# Tuning a Nanobody Against FliT, Round by Round

Our target is the flagellar protein FliT from Planctomycetota, and our binder is a 114-residue nanobody. Every structure and binding outcome here comes from computation, and none has been measured.

Target sequence: MQNNTTEVLTDEDARQMTAYLEDLMSRQIQKLQQYDLDAAMRIAEESQSLSEKITQASILSRPGFEEQRDRIQGLYKELCLTIASQRHEVSDKLGQIRTGLRTLGTYAGK

Starting nanobody: QVQLVESGGGLVQVGGSLRLSCVVSGSISSNDIMGWYRQAPGKRREMVADILTDNNTYYAGSVKGRFTISRDNAKKTSYLQMNNVKPEDTGVYYCRLLDTGTYWGQGTQVTVSS

Predicted structure:
């Protein structure tokens, strides 16, 4: 019997993790657009944690993950634009959200 | 070393309820994704639900509104509450822990009878 309890993620698992990150980032942008900063900050903490796992597993540098990398880069840029457009109406929390997600832009830009 | 142990499977009548539990032992990150998959006879193993470290949950469309995933971080346990079960819910249910790798439990049988 093949045992799939391993330290190495399959491509299917890796795609699932990137899909969850894309969903978290999309929801974060939506909450920012609604000025729900408390919800946006909670989502940012989850996306930071998941991006750390994705980085540790080198998922975005795998062959065949170029589309996922491009989509995540696009979401990061959209997030940055959303933060910039709201900076005059939002306290330090907006700046903290952008800073906490900067590593996603760095890892995805490899 | 990480080990996952499922419990709570068994026979349940159509429309009934059942709760599955998965206890994770060993050393793990508190931020790991916990989830449930199932495999019916003659079918591929499919995702049922995943839970991240917060109130962020994901469900297969076939179970949304009927099943609820939850976790107890102090006990390192995930739960799958199965309500209004249907015959197509029959299968072996596997706990999964997703980190930098993938860990699977041995599975627990759920059988929905009319």
């Amino acid at each position: 019997m093949q045992n799939n309890t391993t330290e190495v993620l399959t491509d299917e698992d890796a795609r699932q993790m990137t899909a969850y990150l894309e969903d978290l980032m999309s929801r974060q942008i939506q909450k920012l657009q609604q000025y729900d900063l408390d919800a946006a900050m909670r989502i940012a903490e989850e996306s930071q944690s998941l991006s750390e796992k994705i980085t540790q597993a080198s998922i975005l540098s795998r062959p065949g993950f170029e589309e996922q990398r491009d989509r995540i880069q696009g979401l990061y840029k959209e997030l940055c634009l959303t933060i910039a457009s709201q900076r005059h109406e939002v306290s330090d929390k907006l700046g903290q959200i952008r800073t906490g997600l900067r590593t996603l832009g760095t890892y995805a830009g490899k | 070393q990480v080990q996952l142990v499922e419990s709570g499977g068994g026979l349940v009548q159509v429309g009934g309820s059942l709760r599955l539990s998965c206890v994770v032992s060993g050393s793990i990150s508190s931020n790991d994704i916990m989830g449930w998959y199932r495999q019916a006879p003659g079918k591929r193993r499919e995702m049922v639900a995943d839970i991240l470290t917060d109130n962020n949950t994901y469900y297969a469309g076939s179970v949304k509104g009927r099943f609820t995933i939850s976790r107890d971080n102090a006990k390192k346990t995930s739960y799958l509450q199965m309500n209004n079960v249907k015959p197509e819910d029959t299968g072996v249910y596997y706990c999964r822990l997703l980190d930098t790798g993938t860990y699977w439990g041995q599975g627990t049988q759920v059988t929905v009878s009319s």

Residues are numbered sequentially along each chain, without an antibody numbering scheme.

The starting design rests against FliT's helices and a short strand near its N-terminus. The nanobody's CDR1 loop meets FliT's Ser49 and Lys53. CDR2 lies across target residues Tyr20, Asp23, Leu24, Arg27 and Glu46. CDR3 reaches Asp13, Gln16, Met17 and Gln56, and runs beside the strand at Thr6 and Glu7.

Each round mutates the best design so far and is compared with it. Mutated residues always belong to the nanobody, and their contact partners to FliT.

## Round 1

Problem: In CDR1, Asp32 forms a salt bridge with Lys53. In CDR2, Tyr58 lies against Tyr20 and Asp23, hydrogen bonding to the latter. What is the expected effect of Asp32 to Ser with Tyr58 to Phe?

Solution: Binding is expected to diminish, so we keep the starting design. The variant has no reliable placement on FliT. Serine lacks the charge and phenylalanine the hydroxyl, and either loss could matter.

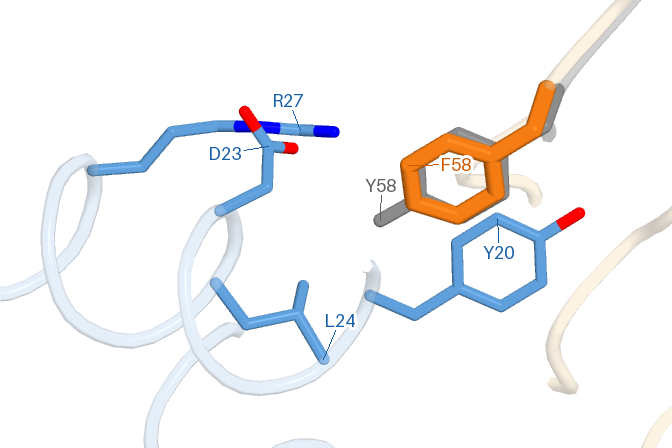
Tyr58 to Phe near Tyr20, Asp23, Leu24 and Arg27, with the old side chain gray, the new one orange and target residues blue. Each close-up shows one of several predicted models, with close polar atoms joined by dashes; the discussion ignores those that don't recur across predictions.

## Round 2

Problem: In CDR3, Leu98 nestles against Leu9, Asp13 and Met17, while Thr100 leans on Gln56. Do Leu98 to Phe and Thr100 to Gly make a better, worse or equivalent binder?

Solution: A much worse predicted binder, with no settled position. The ring may crowd leucine's niche, or glycine may give up useful packing and loosen the loop. Neither mutation is kept.

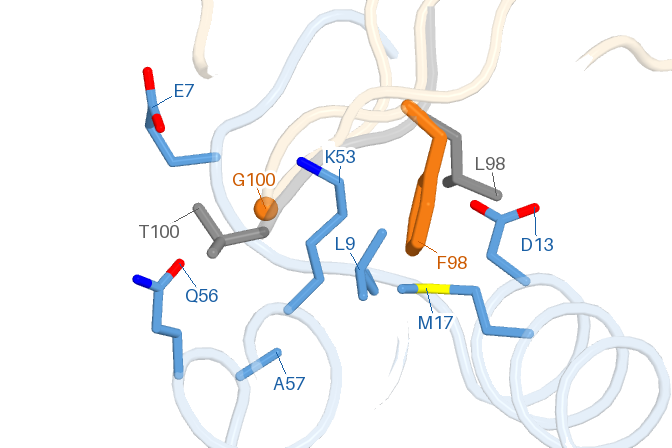
Leu98 to Phe and Thr100 to Gly, overlaid on the earlier pose near Leu9, Asp13, Met17 and Gln56.

## Round 3

Problem: Do Asp32 to Gln and Leu98 to Tyr cost us any binding? The old residues supply the Lys53 salt bridge and the packing around Leu9, Asp13 and Met17.

Solution: Yes, a great deal of predicted binding is lost, and we discard the pair. How the variant would sit is unclear. Lost charge and added bulk are both plausible causes.

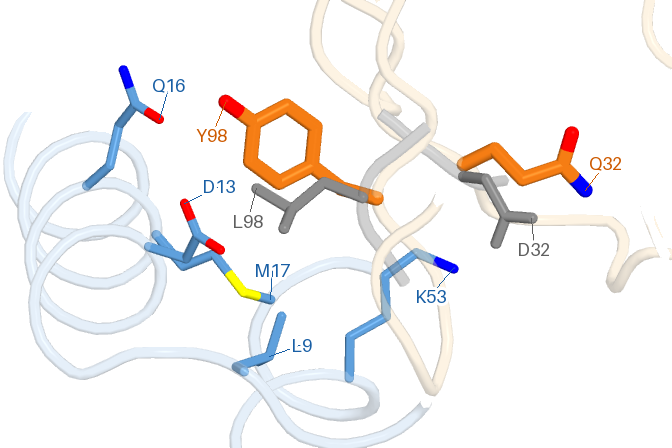
Leu98 to Tyr and Asp32 to Gln, overlaid on the earlier pose near Leu9, Met17 and Lys53.

## Round 4

Problem: Now Asp32 to Gln comes alone, replacing Lys53's salt-bridge partner. What happens to predicted binding?

Solution: Decline, and a steep one, with no dependable docking. Glutamine can hydrogen bond, but it is longer and neutral, which suggests that Lys53 favors a short acid here. This mutation could explain round 3 by itself, leaving the tyrosine's effect unknown. Asp32 stays.

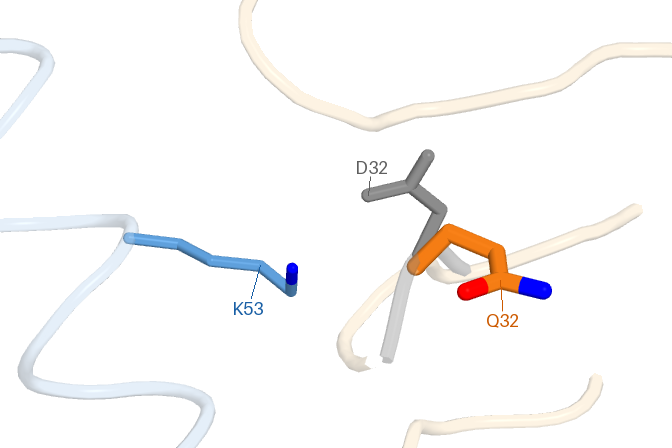
Asp32 to Gln, overlaid on the earlier pose beside Lys53.

## Round 5

Problem: CDR2 gets Thr53 to Tyr and Asn56 to Asp, and CDR3 gets Thr100 to Ile and Gly101 to Met. Thr53 hydrogen bonds to Glu46, Asn56 does so to Arg27, Thr100 touches Gln56, and Gly101 grazes Thr6, Glu7 and Leu9. Is the variant worse than the best design so far?

Solution: Yes, it is predicted to be far worse, and is dropped. No convincing complex emerges. Tyrosine may be too large beside Glu46, but we cannot single out a cause.

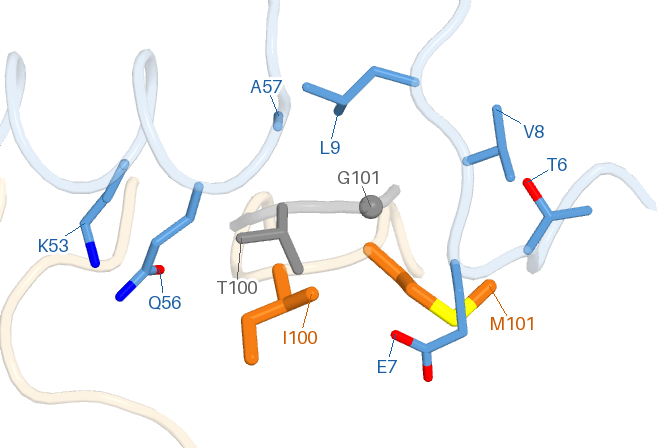
Thr100 to Ile and Gly101 to Met, overlaid on the earlier pose near Thr6, Glu7, Leu9 and Gln56.

## Round 6

Problem: At the end of CDR3, Tyr103 hydrogen bonds to Glu7. Does Tyr103 to Arg favor or disfavor binding?

Solution: It favors predicted binding, and joins the best design so far. Arg103 rests on Thr6 and hydrogen bonds to it. Despite its charge, it shows no salt bridge with Glu7, so the gain may come from a flexible chain fitting along the strand.

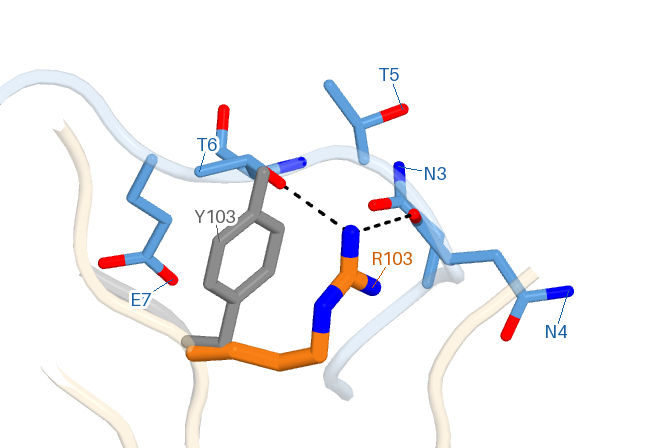
Tyr103 to Arg beside Thr5, Thr6 and Glu7.

## Round 7

Problem: In CDR2, Asp50 touches and hydrogen bonds to Tyr20, while Tyr58 contacts Tyr20 and Asp23. What should we expect from Asp50 to Glu with Tyr58 to Trp?

Solution: Binding is expected to fall sharply, so both are left behind. The variant's position is uncertain. Both side chains grow, and the space around Tyr20 may be too snug for that.

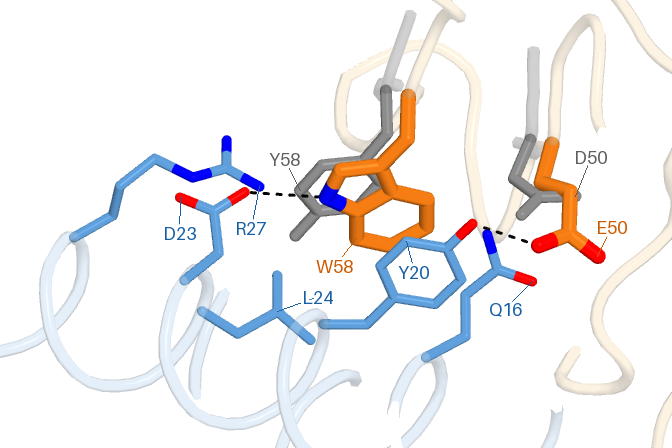
Tyr58 to Trp and Asp50 to Glu around Gln16, Tyr20 and Asp23.

## Round 8

Problem: Asn56 hydrogen bonds to Arg27, and Leu98 sits against Leu9 and Met17. How do Asn56 to Asp and Leu98 to Gly rate: better, worse or equivalent?

Solution: Much worse in the prediction, with no clear binding arrangement, so we move on without them. Glycine removes a hydrophobic contact. Aspartate might attract Arg27, but it also sits near the acidic Glu46. Either mutation could be responsible.

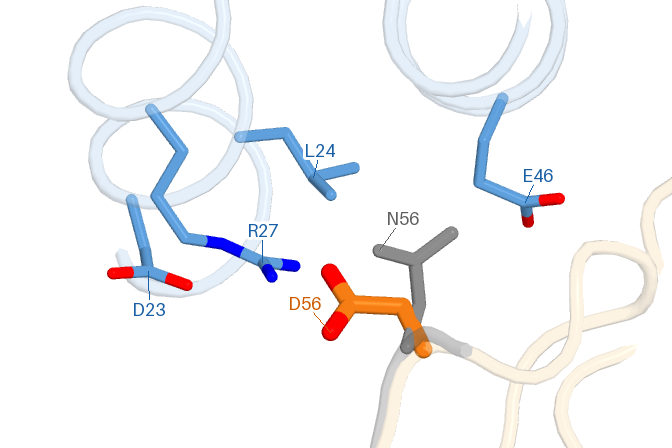
Asn56 to Asp, overlaid on the earlier pose near Asp23, Arg27 and Glu46.

## Round 9

Problem: CDR2 gets Asn55 to Ile and Asn56 to Ser, and CDR3 gets Asp99 to Gly and Thr100 to Leu. Asn55 only brushes Arg27, which Asn56 hydrogen bonds to. Asp99 skims Leu9, Met17 and Lys53, and Thr100 meets Gln56. Is there a cost in binding?

Solution: No, predicted binding gains, and all four carry forward. Ile55 packs against Arg42 and makes a backbone hydrogen bond with Glu46. Ser56 hydrogen bonds to both Arg27 and Glu46. Leu100 covers Gln56 and Ala57, while Gly99 stays marginal and Leu98 slips off Leu9. The added packing and hydrogen bonding probably help, though the credit belongs to the set.

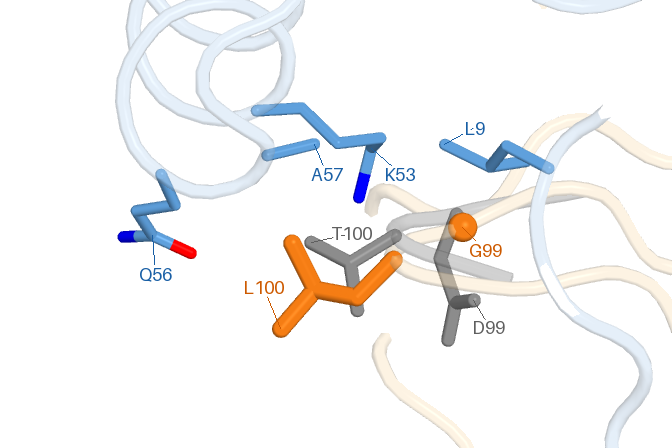
Thr100 to Leu and Asp99 to Gly near Leu9, Lys53, Gln56 and Ala57.

## Round 10

Problem: We try Leu52 to Asn in CDR2, with Gly99 to Tyr, Gly101 to Ala and Thr102 to Gln in CDR3. Leu52 lies on Tyr20 and Leu24, and both glycines make only glancing contact. Thr102 pairs backbones with Glu7 and hydrogen bonds to Asp13. What verdict describes the predicted result?

Solution: Decline. The drop is large, no trustworthy placement appears, and nothing is kept. Asparagine may suit the hydrophobic patch poorly, or the bulkier CDR3 may not fit.

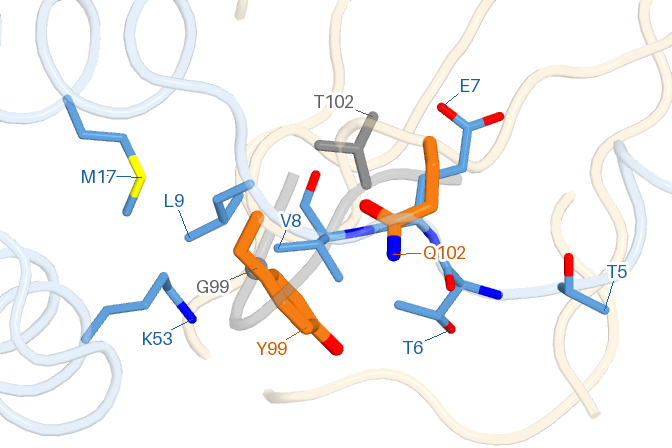
Thr102 to Gln and Gly99 to Tyr, overlaid on the earlier pose near Glu7, Leu9, Met17 and Lys53.

## Round 11

Problem: Thr102 to Ser removes a methyl group from the residue bonded to Glu7's backbone and to Asp13. Is this worse than the best design so far?

Solution: No, the predictions are comparable, and Thr102 stays. Serine keeps the backbone pairing but loses the Asp13 bond. Elsewhere, Leu98 regains Leu9, Ile55 trades its Glu46 bond for packing, and Arg96 loses its bond to Gln16. These shifts may roughly cancel.

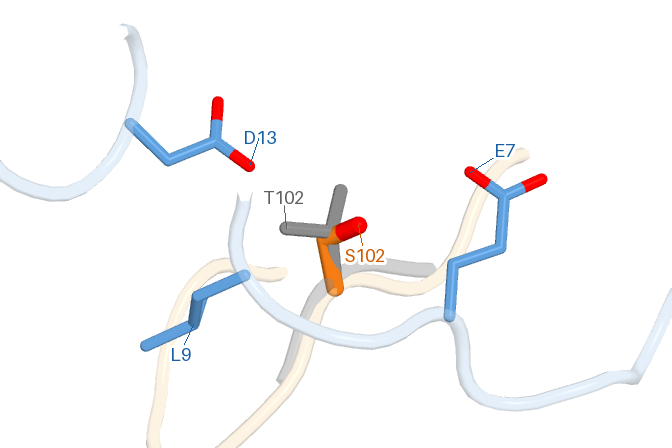
Thr102 to Ser beside Glu7, Leu9 and Asp13.

## Round 12

Problem: Asn31 in CDR1 hydrogen bonds to Ser49 and, through a backbone link, to Lys53. Asp50 bonds to Gln16 and Tyr20. Do Asn31 to Tyr and Asp50 to Ile favor binding?

Solution: They strongly disfavor it in the model, which leaves the docking unresolved. Isoleucine cannot make aspartate's side-chain hydrogen bonds, and tyrosine may crowd the helix at Ser49. We keep neither.

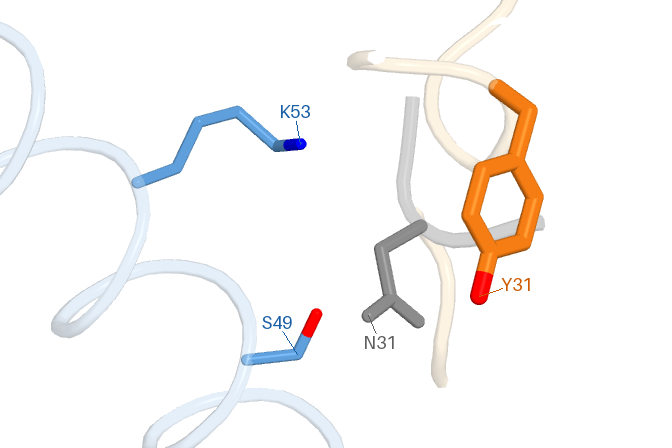
Asn31 to Tyr, overlaid on the earlier pose beside Ser49 and Lys53.

## Round 13

Problem: Ile55 presses against Arg42 and has a backbone hydrogen bond with Glu46. What effect is expected from Ile55 to Leu?

Solution: Binding is expected to weaken, so Ile55 remains. Leu55 holds no lasting contact with FliT. Ser56 loses its bonds to Glu46, and Asp50 its bond to Gln16. New packing by Leu52 and Asp54 on Glu46, and by Leu100 on Lys53, apparently fails to compensate. Since these residues are isomers, shape is the likely cause: isoleucine branches closer to the backbone.

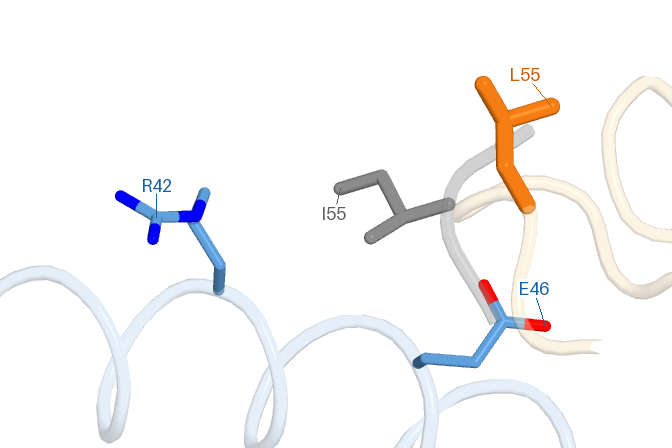
Ile55 to Leu beside Arg42 and Glu46.

## Round 14

Problem: Ile55 contacts Arg42 and Glu46, while Gly101 just skirts Thr6, Glu7 and Leu9. Are Ile55 to Thr and Gly101 to Asp better, worse or equivalent?

Solution: They give a far worse predicted binder with no firm placement, and are set aside. Threonine branches like isoleucine but offers less hydrophobic surface. Aspartate brings negative charge near Glu7. Either could hurt.

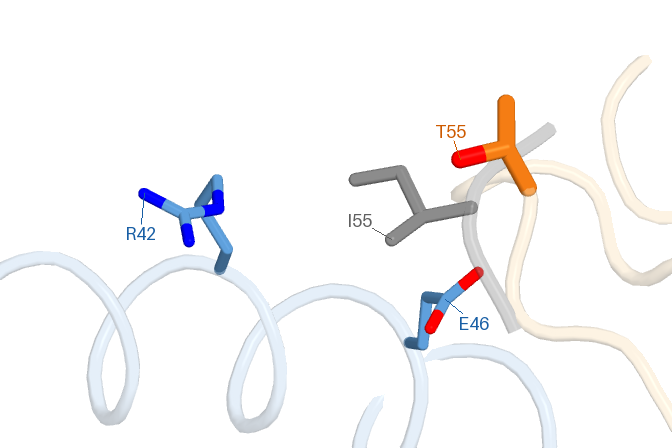
Ile55 to Thr, overlaid on the earlier pose beside Arg42 and Glu46.

## Round 15

Problem: Gly101 hardly reaches the strand, while Arg103 rests on Thr5 and Thr6 and hydrogen bonds to Thr6. Do Gly101 to Thr and Arg103 to Met cost anything?

Solution: No, predicted binding improves, and this becomes the best design so far. Both new side chains pack against Thr6. The arginine's charge and hydrogen bond seem dispensable in this pairing, perhaps because close fit matters more. We cannot separate the two contributions.

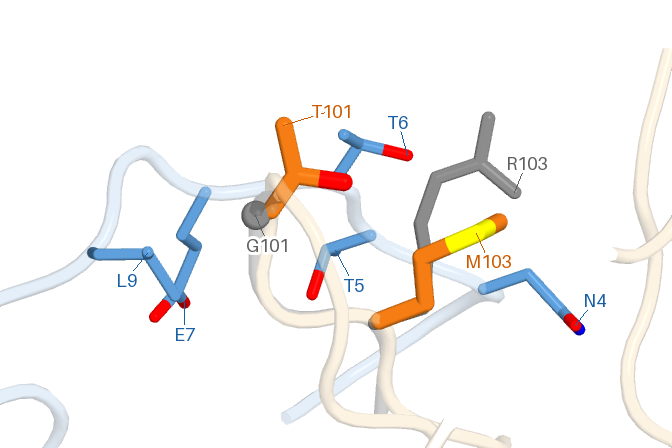
Arg103 to Met and Gly101 to Thr along Thr5, Thr6 and Glu7.

## Round 16

Problem: Asn31 now touches and hydrogen bonds to both Ser49 and Lys53. What is the predicted consequence of Asn31 to Thr?

Solution: None, or close to it, so Asn31 stays. Thr31 keeps only the packing on Ser49, which suggests that the hydrogen bonds here add little overall.

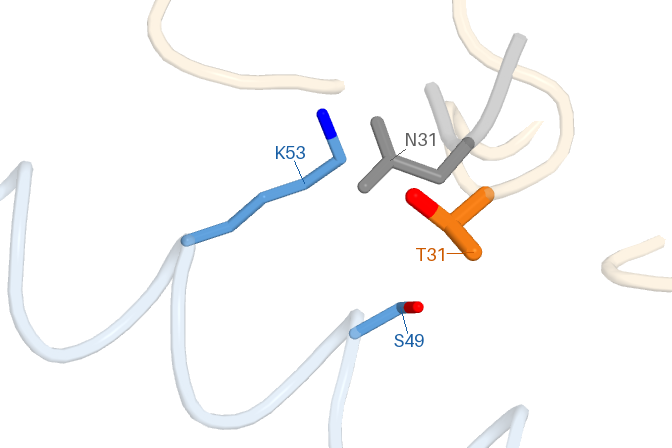
Asn31 to Thr beside Ser49 and Lys53.

## Round 17

Problem: We combine Ile33 to Phe in CDR1, Thr53 to Leu in CDR2, and Thr101 to Val and Thr102 to Tyr in CDR3. Ile33 lies on Tyr20 and Thr101 on Thr6. Thr53 hydrogen bonds to Glu46, and Thr102 to Glu7 and Asp13. Is this worse than the best design so far?

Solution: Yes, far worse by prediction, and it is not kept. The model cannot place it with confidence. The new rings may crowd the interface, or losing the hydroxyl beside Glu46 may hurt.

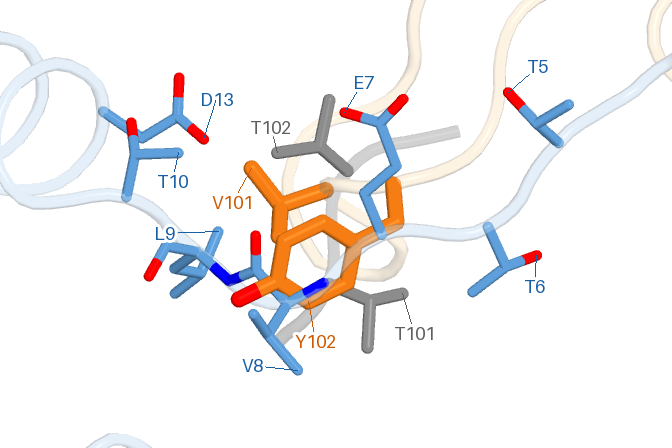
Thr102 to Tyr and Thr101 to Val, overlaid on the earlier pose near Thr6, Glu7 and Asp13.

## What FliT wants from a binder

The overall best design comes from round 15. It differs from the start at Ile55, Ser56, Gly99, Leu100, Thr101 and Met103, and is predicted to bind far better, with a confidently modeled interface.

Final nanobody: QVQLVESGGGLVQVGGSLRLSCVVSGSISSNDIMGWYRQAPGKRREMVADILTDISTYYAGSVKGRFTISRDNAKKTSYLQMNNVKPEDTGVYYCRLLGLTTMWGQGTQVTVSS

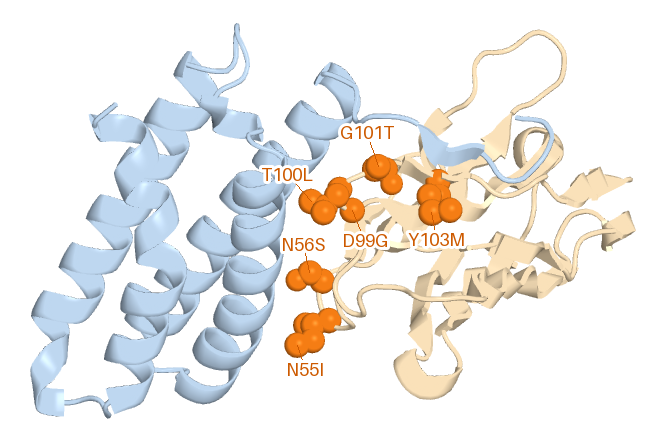
The final complex, with FliT pale blue, the nanobody pale orange and side chains that differ from the start as orange spheres.

On the helices, the predictions favor a short acid at nanobody position 32, facing FliT's Lys53, and isoleucine over leucine at 55, against Arg42. Single mutations support both choices. The best model also places the small hydroxyl residues Thr53 and Ser56 at FliT's Glu46, and Leu100 on Gln56.

The center keeps its original residues, though none was tested alone. The nanobody's Ile33, Asp50, Leu52 and Tyr58 cover FliT's Tyr20 and Leu24 patch, Arg96 forms a salt bridge with Asp13, and Leu98 packs on Met17.

Along FliT's strand, the predictions favor Thr101 and Met103 together against Thr6, with backbone pairing from nanobody residues 102 and 104. Threonine and serine do about equally well at 102, as do asparagine and threonine at 31.

The predictions argue against removing Asp32's charge or swapping out Ile55. More tentatively, since these mutations came in combinations, they discourage new aromatic rings at nanobody positions 31, 33, 53, 98, 99 and 102, aspartate at 56 or 101, and replacing Asp50, Tyr58 or Leu98.